# A Minibinder at the Surface of a Protein-Tyrosine Phosphatase

A phenylalanine in a loop of the target, a protein-tyrosine phosphatase from Bacillota, lies amid nonpolar side chains from two helices of a 77-residue minibinder. Every structure and binding outcome here comes from prediction, and nothing has been measured.

Target sequence: MVRNILFVCTGNTCRSPMAAALFLKLLEEREKGLSQKFQVLSAGIFAQDGLKASLEAIEAMKGESIDLSSHVSQMVYPDLVRDADLILTMTGKQKEILVDRFPEAEAKTFTLMEYAGMEGEVGDPFGLGQEEYLKTVAQLKRVLPAVIDCLLASEEKEREGDQDEGSHRQ

Starting binder: QTKMEQYMEHFRAALKKSKAFPDDPIIAEIFKEHTKKQVKIMKKYKDDPEGRKFLEQAEAIDKMLDNGNTDVSGFND

Predicted starting complex, target first:
Amino acid sequence: MVRNILFVCTGNTCRSPMAAALFLKLLEEREKGLSQKFQVLSAGIFAQDGLKASLEAIEAMKGESIDLSSHVSQMVYPDLVRDADLILTMTGKQKEILVDRFPEAEAKTFTLMEYAGMEGEVGDPFGLGQEEYLKTVAQLKRVLPAVIDCLLASEEKEREGDQDEGSHRQ
Amino acid sequence: QTKMEQYMEHFRAALKKSKAFPDDPIIAEIFKEHTKKQVKIMKKYKDDPEGRKFLEQAEAIDKMLDNGNTDVSGFND
């Protein structure tokens, strides 16, 4: 059963902190208390620890009623990879780099779009202006509900597998 | 903190990370891509004296990386 989810981008100041925050909000909108069943973190494959989210990301998240100003960047450390049940990268290159560094994580690492059953990637808005950040937020809002659907369907399939052999016992 | 100041801070952090791992070809590739983005960003600030000075540094790094030289130890972070 998936409990620990790690969102990964390059620098952990733009895409992955926005994705993690939106994911938590969308979980709670789907069902009250659902966000509390998960631990959601974000990290970067080329991150300096201790940086704030970009000003554009903070501003974009205000439009979603999310306060991202307390975010602190972190590198993808071995402990984060080990403890994650599911790792979601923004791009295929980030997935390749992560799996190259942590081969044991391959079976639990997907791009966000791949996990959602969608084509494409989440492109880097860094330095391209506020409008590009807003497009990224819109993309995440379209994709993350499908990620949640896949995650919950996986949980339902596990419960059905556990119950098949005992269906006539009460 | 202004947007220009944050862009410069993030590039200094990327440079510091690259200097800490001088023999890692994956980090070198990531830093090369980040440097190209930084040059593009900082051109918007070419009329600011601090921004212009930083742009010149980023352009020097970009040119060196395009020529296959990954030794960035001589640049201030």

That phenylalanine is target Phe46. Each trial mutates one binder residue in the best design so far and is compared with that design.

## The nonpolar patch and the start of helix 1

Problem: Binder Ile30, in helix 2, rests against target Phe46 and Ile97. What does Ile30 to Leu do?

Solution: Predicted affinity rises, and Leu30 is carried forward. Leucine touches the same residues, so the contacts alone do not explain the gain. Branching farther from the backbone may fit the patch better and suit the helix.

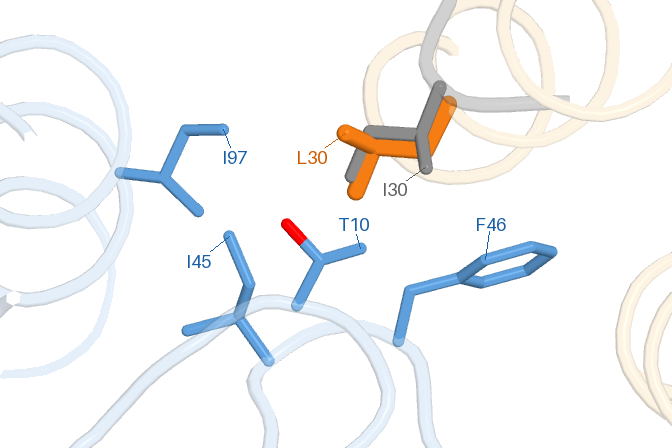
Ile30 to Leu, with the old side chain gray, the new one orange, and target Thr10, Ile45, Phe46 and Ile97 blue. These views use one predicted model apiece and draw its polar contacts as dashes; the text follows the consensus of the predictions, so the two can differ.

Problem: In helix 1, Gln6 hydrogen-bonds to the backbone of target Ala53 and Leu55 and touches Ser54. How does Gln6 to Leu fare?

Solution: Predicted affinity falls sharply, and the binder cannot be placed reliably. Leucine's side chain cannot form hydrogen bonds, so a polar anchor is probably lost.

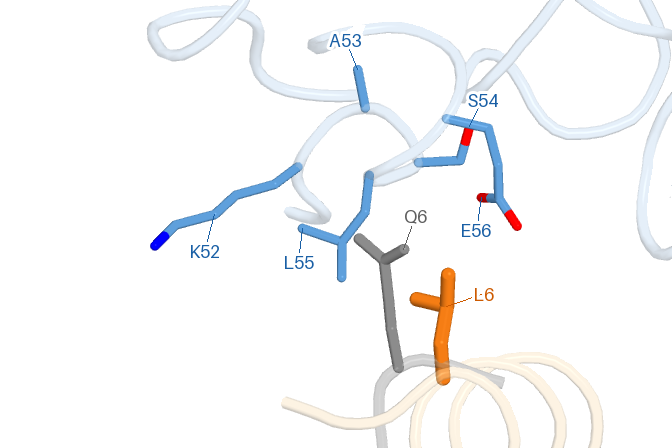
Gln6 to Leu, with target Lys52 through Glu56.

Problem: Ile26, in helix 2, lies against target Ile97 and Arg101. What follows from Ile26 to Leu?

Solution: Predicted affinity falls. Leucine keeps Ile97 but loses Arg101, suggesting that isoleucine's shape fits this spot better. The same swap can have opposite effects one helical turn apart.

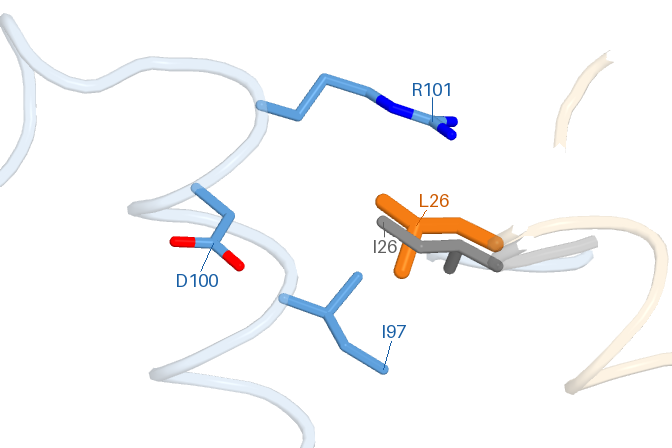
Ile26 to Leu, with target Ile97, Asp100 and Arg101.

Problem: Lys16, in helix 1, only grazes target Gln48. What is the effect of Lys16 to Arg?

Solution: Predicted affinity holds about level, and Lys16 stays. Arginine is equally peripheral and keeps the charge, which likely explains the indifference. Elsewhere, binder Gln6 trades its hydrogen bond to target Ala53 for one to Glu56.

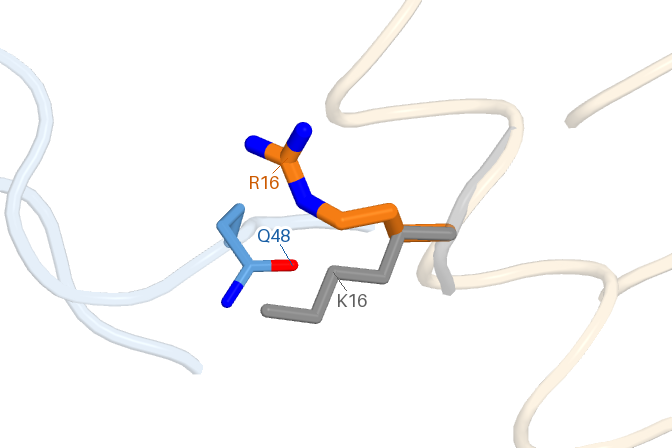
Lys16 to Arg, with target Gln48.

Problem: Leu30 sits against target Phe46 and Ile97. What happens with Leu30 to Met?

Solution: There is a large fall in predicted affinity. Methionine keeps Phe46 but reaches target Thr10 in place of Ile97. A compact, branched side chain seems to span this patch better than a long, flexible one.

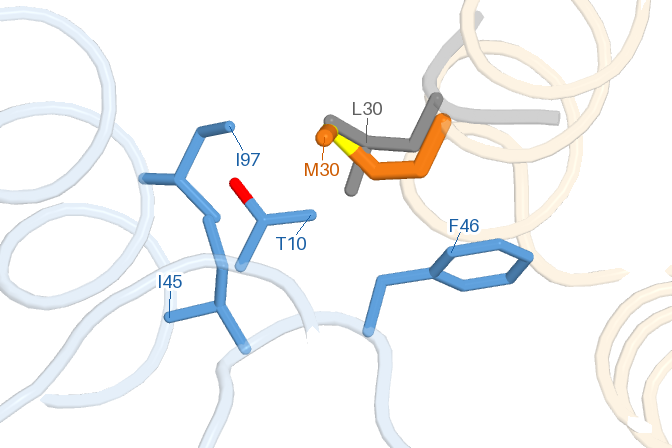
Leu30 to Met, with target Thr10, Ile45, Phe46 and Ile97.

## The middle of helix 1

Problem: Glu9 leans on target Leu51. How does Glu9 to Gln compare?

Solution: Predicted affinity barely moves, so Glu9 remains. Glutamine keeps the Leu51 contact, and binder Gln6 again switches from target Ala53 to Glu56. The charge at position 9 appears to matter little.

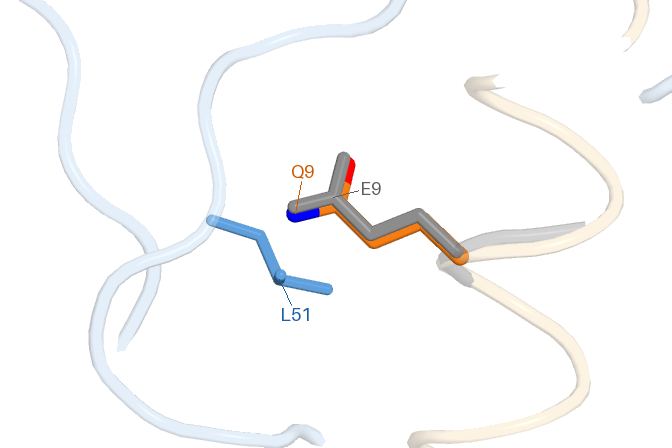
Glu9 to Gln, with target Leu51.

Problem: His10 touches target Thr13 and Leu51 in the best design so far. What comes of His10 to Asn?

Solution: Predicted affinity falls. Asparagine gives up both partners and meets target Phe126, while binder Ala13 picks up Leu51. The smaller side chain probably fills this space less well than a ring.

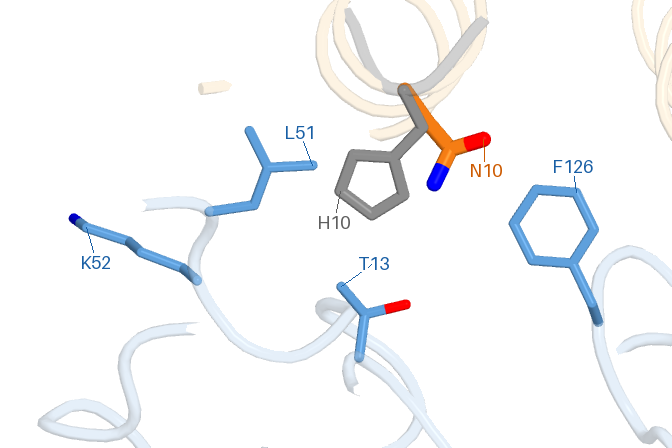
His10 to Asn, with target Thr13, Leu51, Lys52 and Phe126.

## Around the target's phenylalanines and Leu55

Problem: Phe31, in helix 2, meets target Phe46. What does Phe31 to Asn do?

Solution: Predicted affinity falls steeply. Asparagine still reaches Phe46, but binder Gln6 loses its bond to target Ala53, and binder Glu29 its salt bridge to target Lys93. A small polar group is likely a poor substitute for a nonpolar ring here.

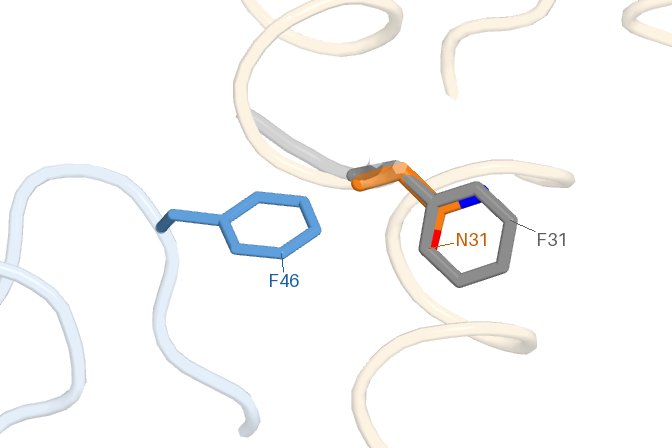
Phe31 to Asn, with target Phe46.

Problem: Farther along helix 2, Ile41 covers target Phe126 and Gly127. How does Ile41 to Leu turn out?

Solution: The result is a fall in predicted affinity. Leucine retains both partners, but binder Tyr7 loses touch with Gly127. The altered branching may disturb how the two helices meet this loop.

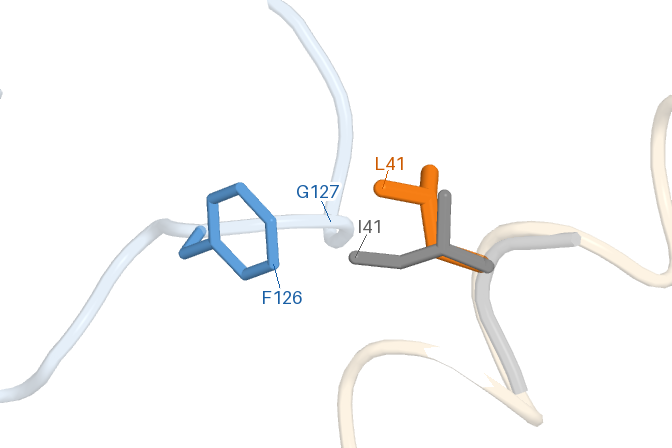
Ile41 to Leu, with target Phe126 and Gly127.

Problem: Thr2, in the loop before helix 1, just brushes target Leu55. What follows from Thr2 to Arg?

Solution: Predicted affinity falls. Arginine makes fuller contact with Leu55, and binder Gln6 switches from target Ala53 to Glu56. That switch also occurs in neutral trials, so the contacts leave this loss unexplained.

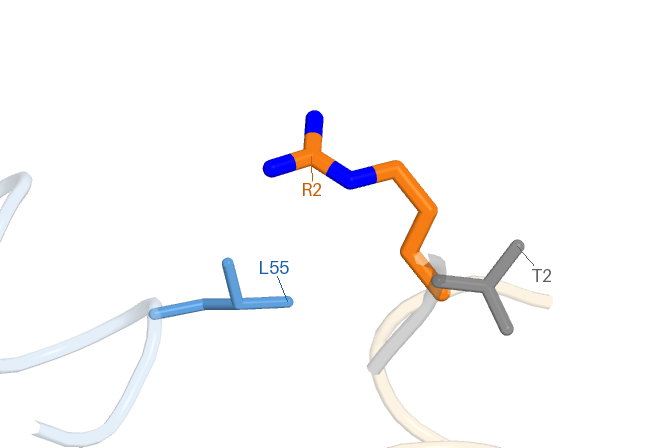
Thr2 to Arg, with target Leu55.

Problem: Tyr7, in helix 1, hydrogen-bonds to target Glu56 and lies against Phe126 and Gly127. What is the effect of Tyr7 to Gly?

Solution: Predicted affinity falls a long way. The binder adopts a different pose, with no lasting target contact at Gly7. Removing both ring and hydroxyl probably removes an anchor, and glycine may also loosen the helix.

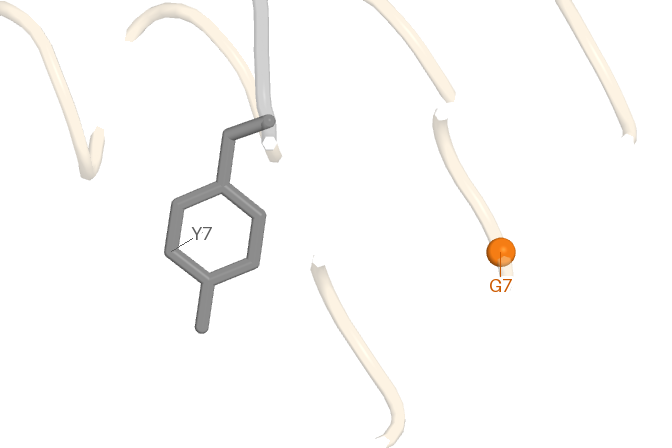
Tyr7 to Gly, with the earlier binder overlaid on the variant's pose and no target residue near enough to draw.

Problem: Phe31 rests on target Phe46. What happens with Phe31 to Tyr?

Solution: Predicted affinity falls sharply. The pose shifts and Tyr31 has no consistent partner. Binder Lys3, Glu9 and Glu29 also lose target Glu56, Leu51 and Lys93, respectively. Together with the asparagine trial, this suggests that the position tolerates polar groups poorly, even on a ring.

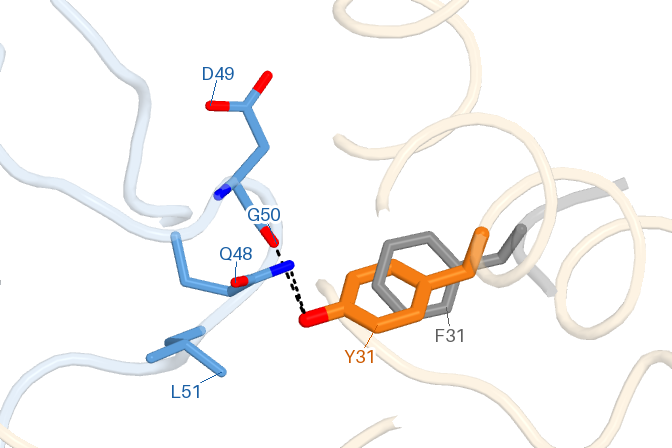
Phe31 to Tyr, with the earlier binder overlaid on the variant's pose and target Gln48 through Leu51 shown.

## Along the contact face of helix 1

Problem: His10 lies against target Thr13 and Leu51. How does His10 to Tyr fare?

Solution: Predicted affinity rises, and Tyr10 joins Leu30 in the best design so far. Tyrosine keeps both partners, adds target Ser54 and Phe126, and hydrogen-bonds to the backbone of Lys52 and Ser54. Binder Lys3 gains target Leu55 and binder Lys37 gains Phe126, though binder Ile26 loses Arg101. The larger ring probably fills space that histidine and asparagine cannot, while bringing a hydroxyl to the backbone.

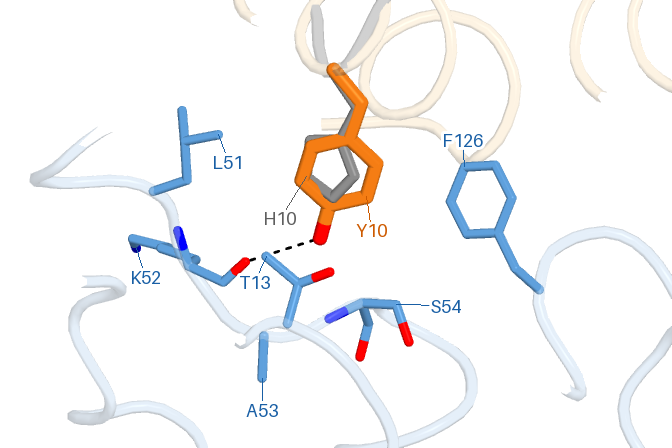
His10 to Tyr, with target Thr13, Leu51 through Ser54, and Phe126.

Problem: Glu9 touches target Leu51. What comes of Glu9 to Asp?

Solution: Predicted affinity is essentially unchanged, and Glu9 is kept. The shorter aspartate makes no lasting target contact, while binder Ile26 regains target Arg101. Position 9 seems to contribute little through its contact with Leu51.

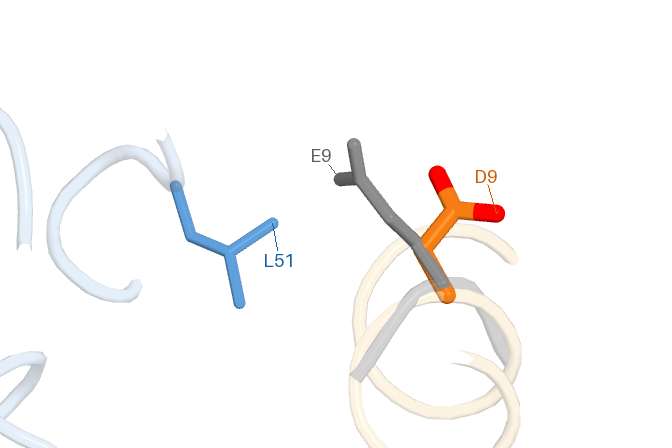
Glu9 to Asp, with target Leu51.

Problem: Ala14 sits against target Phe46. What does Ala14 to Phe do?

Solution: Predicted affinity falls. The ring keeps Phe46 and reaches target Gly11, but binder Lys37 loses target Phe126. The added bulk may crowd a spot where a methyl group suffices.

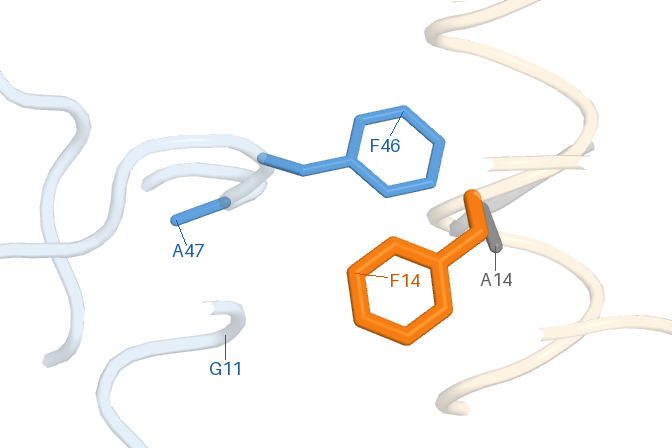
Ala14 to Phe, with target Gly11, Phe46 and Ala47.

Problem: Lys3 lies along target Leu55 and Glu56. How does Lys3 to Glu compare?

Solution: A steep fall in predicted affinity follows, and no dependable binding arrangement emerges. Putting a negative charge beside Glu56 plausibly causes repulsion.

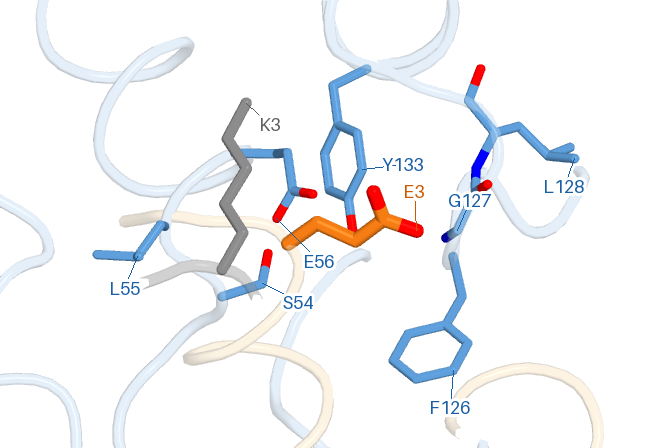
Lys3 to Glu, with the variant overlaid on the earlier pose and target Ser54 through Glu56, Phe126 through Leu128, and Tyr133 shown.

Problem: Ala13 nestles against target Gln48. What follows from Ala13 to Asp?

Solution: Predicted affinity falls heavily. The pose moves, Asp13 finds no stable partner, and binder Lys37 loses target Phe126. A carboxylate is probably costly to shield from water at such close quarters.

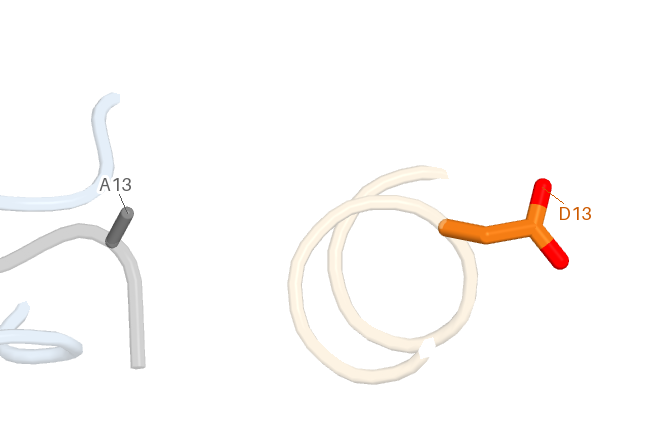
Ala13 to Asp, with the earlier binder overlaid on the variant's pose and no target residue near enough to draw.

Problem: Tyr7 bonds to target Glu56 and covers Phe126 and Gly127. What happens with Tyr7 to Glu?

Solution: Predicted affinity falls. Glu7 sits near the like charge of Glu56, and binder Lys44 loses its hydrogen bond to the backbone of target Gly127. Binder Lys3 gains a salt bridge to Glu56, but this apparently does not offset the repulsion. As with glycine, the missing ring and hydroxyl likely matter.

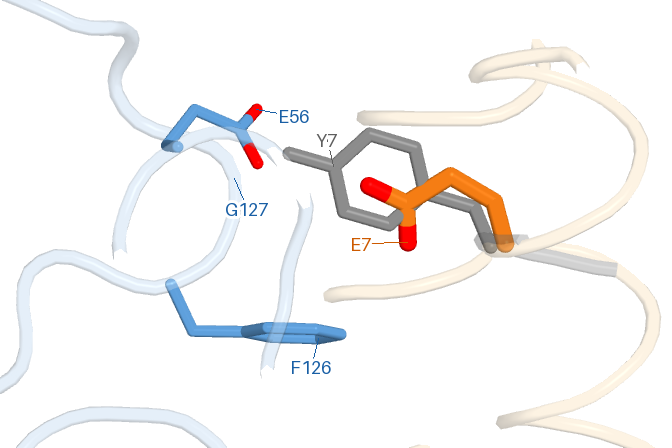
Tyr7 to Glu, with target Glu56, Phe126 and Gly127.

## What this target wants from a binder

The best design overall carries Ile30 to Leu and His10 to Tyr. Its predicted affinity is far above that of the start, and its interface is modelled with confidence.

Final binder: QTKMEQYMEYFRAALKKSKAFPDDPIIAELFKEHTKKQVKIMKKYKDDPEGRKFLEQAEAIDKMLDNGNTDVSGFND

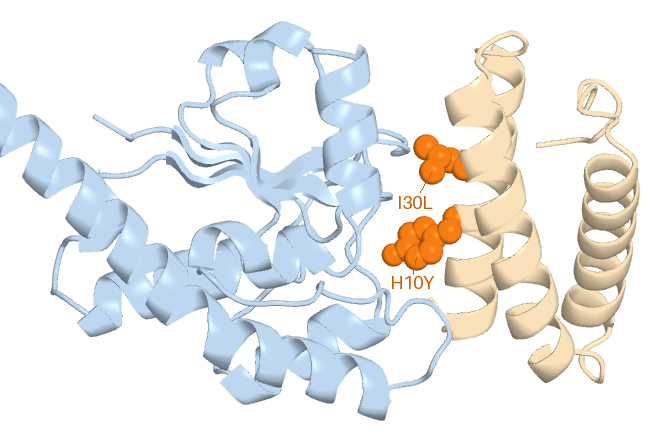
The whole final complex, with the target pale blue, the binder pale orange, and the side chains that differ from the start as orange spheres.

Around target Phe46 and Ile97, the predictions favor closely fitted nonpolar side chains: leucine at binder position 30, phenylalanine at 31, isoleucine at 26 and alanine at 14. Alanine also suits position 13, beside target Gln48.

Between target Leu51 and Phe126, they favor rings combined with hydrogen bonds. Binder Tyr10 and Gln6 engage the backbone from target Lys52 to Leu55, while binder Tyr7 reaches target Glu56 and, with Ile41, covers Phe126 and Gly127. Lysine is preferred to glutamate at position 3. Salt bridges from binder Glu29 and Glu33 to target Lys93, and from binder Lys37 to target Asp124, are present but not directly tested. Binder positions 9 and 16 tolerate the conservative mutations tried.

The predictions disfavor negative charge at binder positions 3, 7 and 13, polar groups at 31, leucine at 6, arginine at 2 and added bulk at 14. Even swaps among isoleucine, leucine and methionine need judging position by position.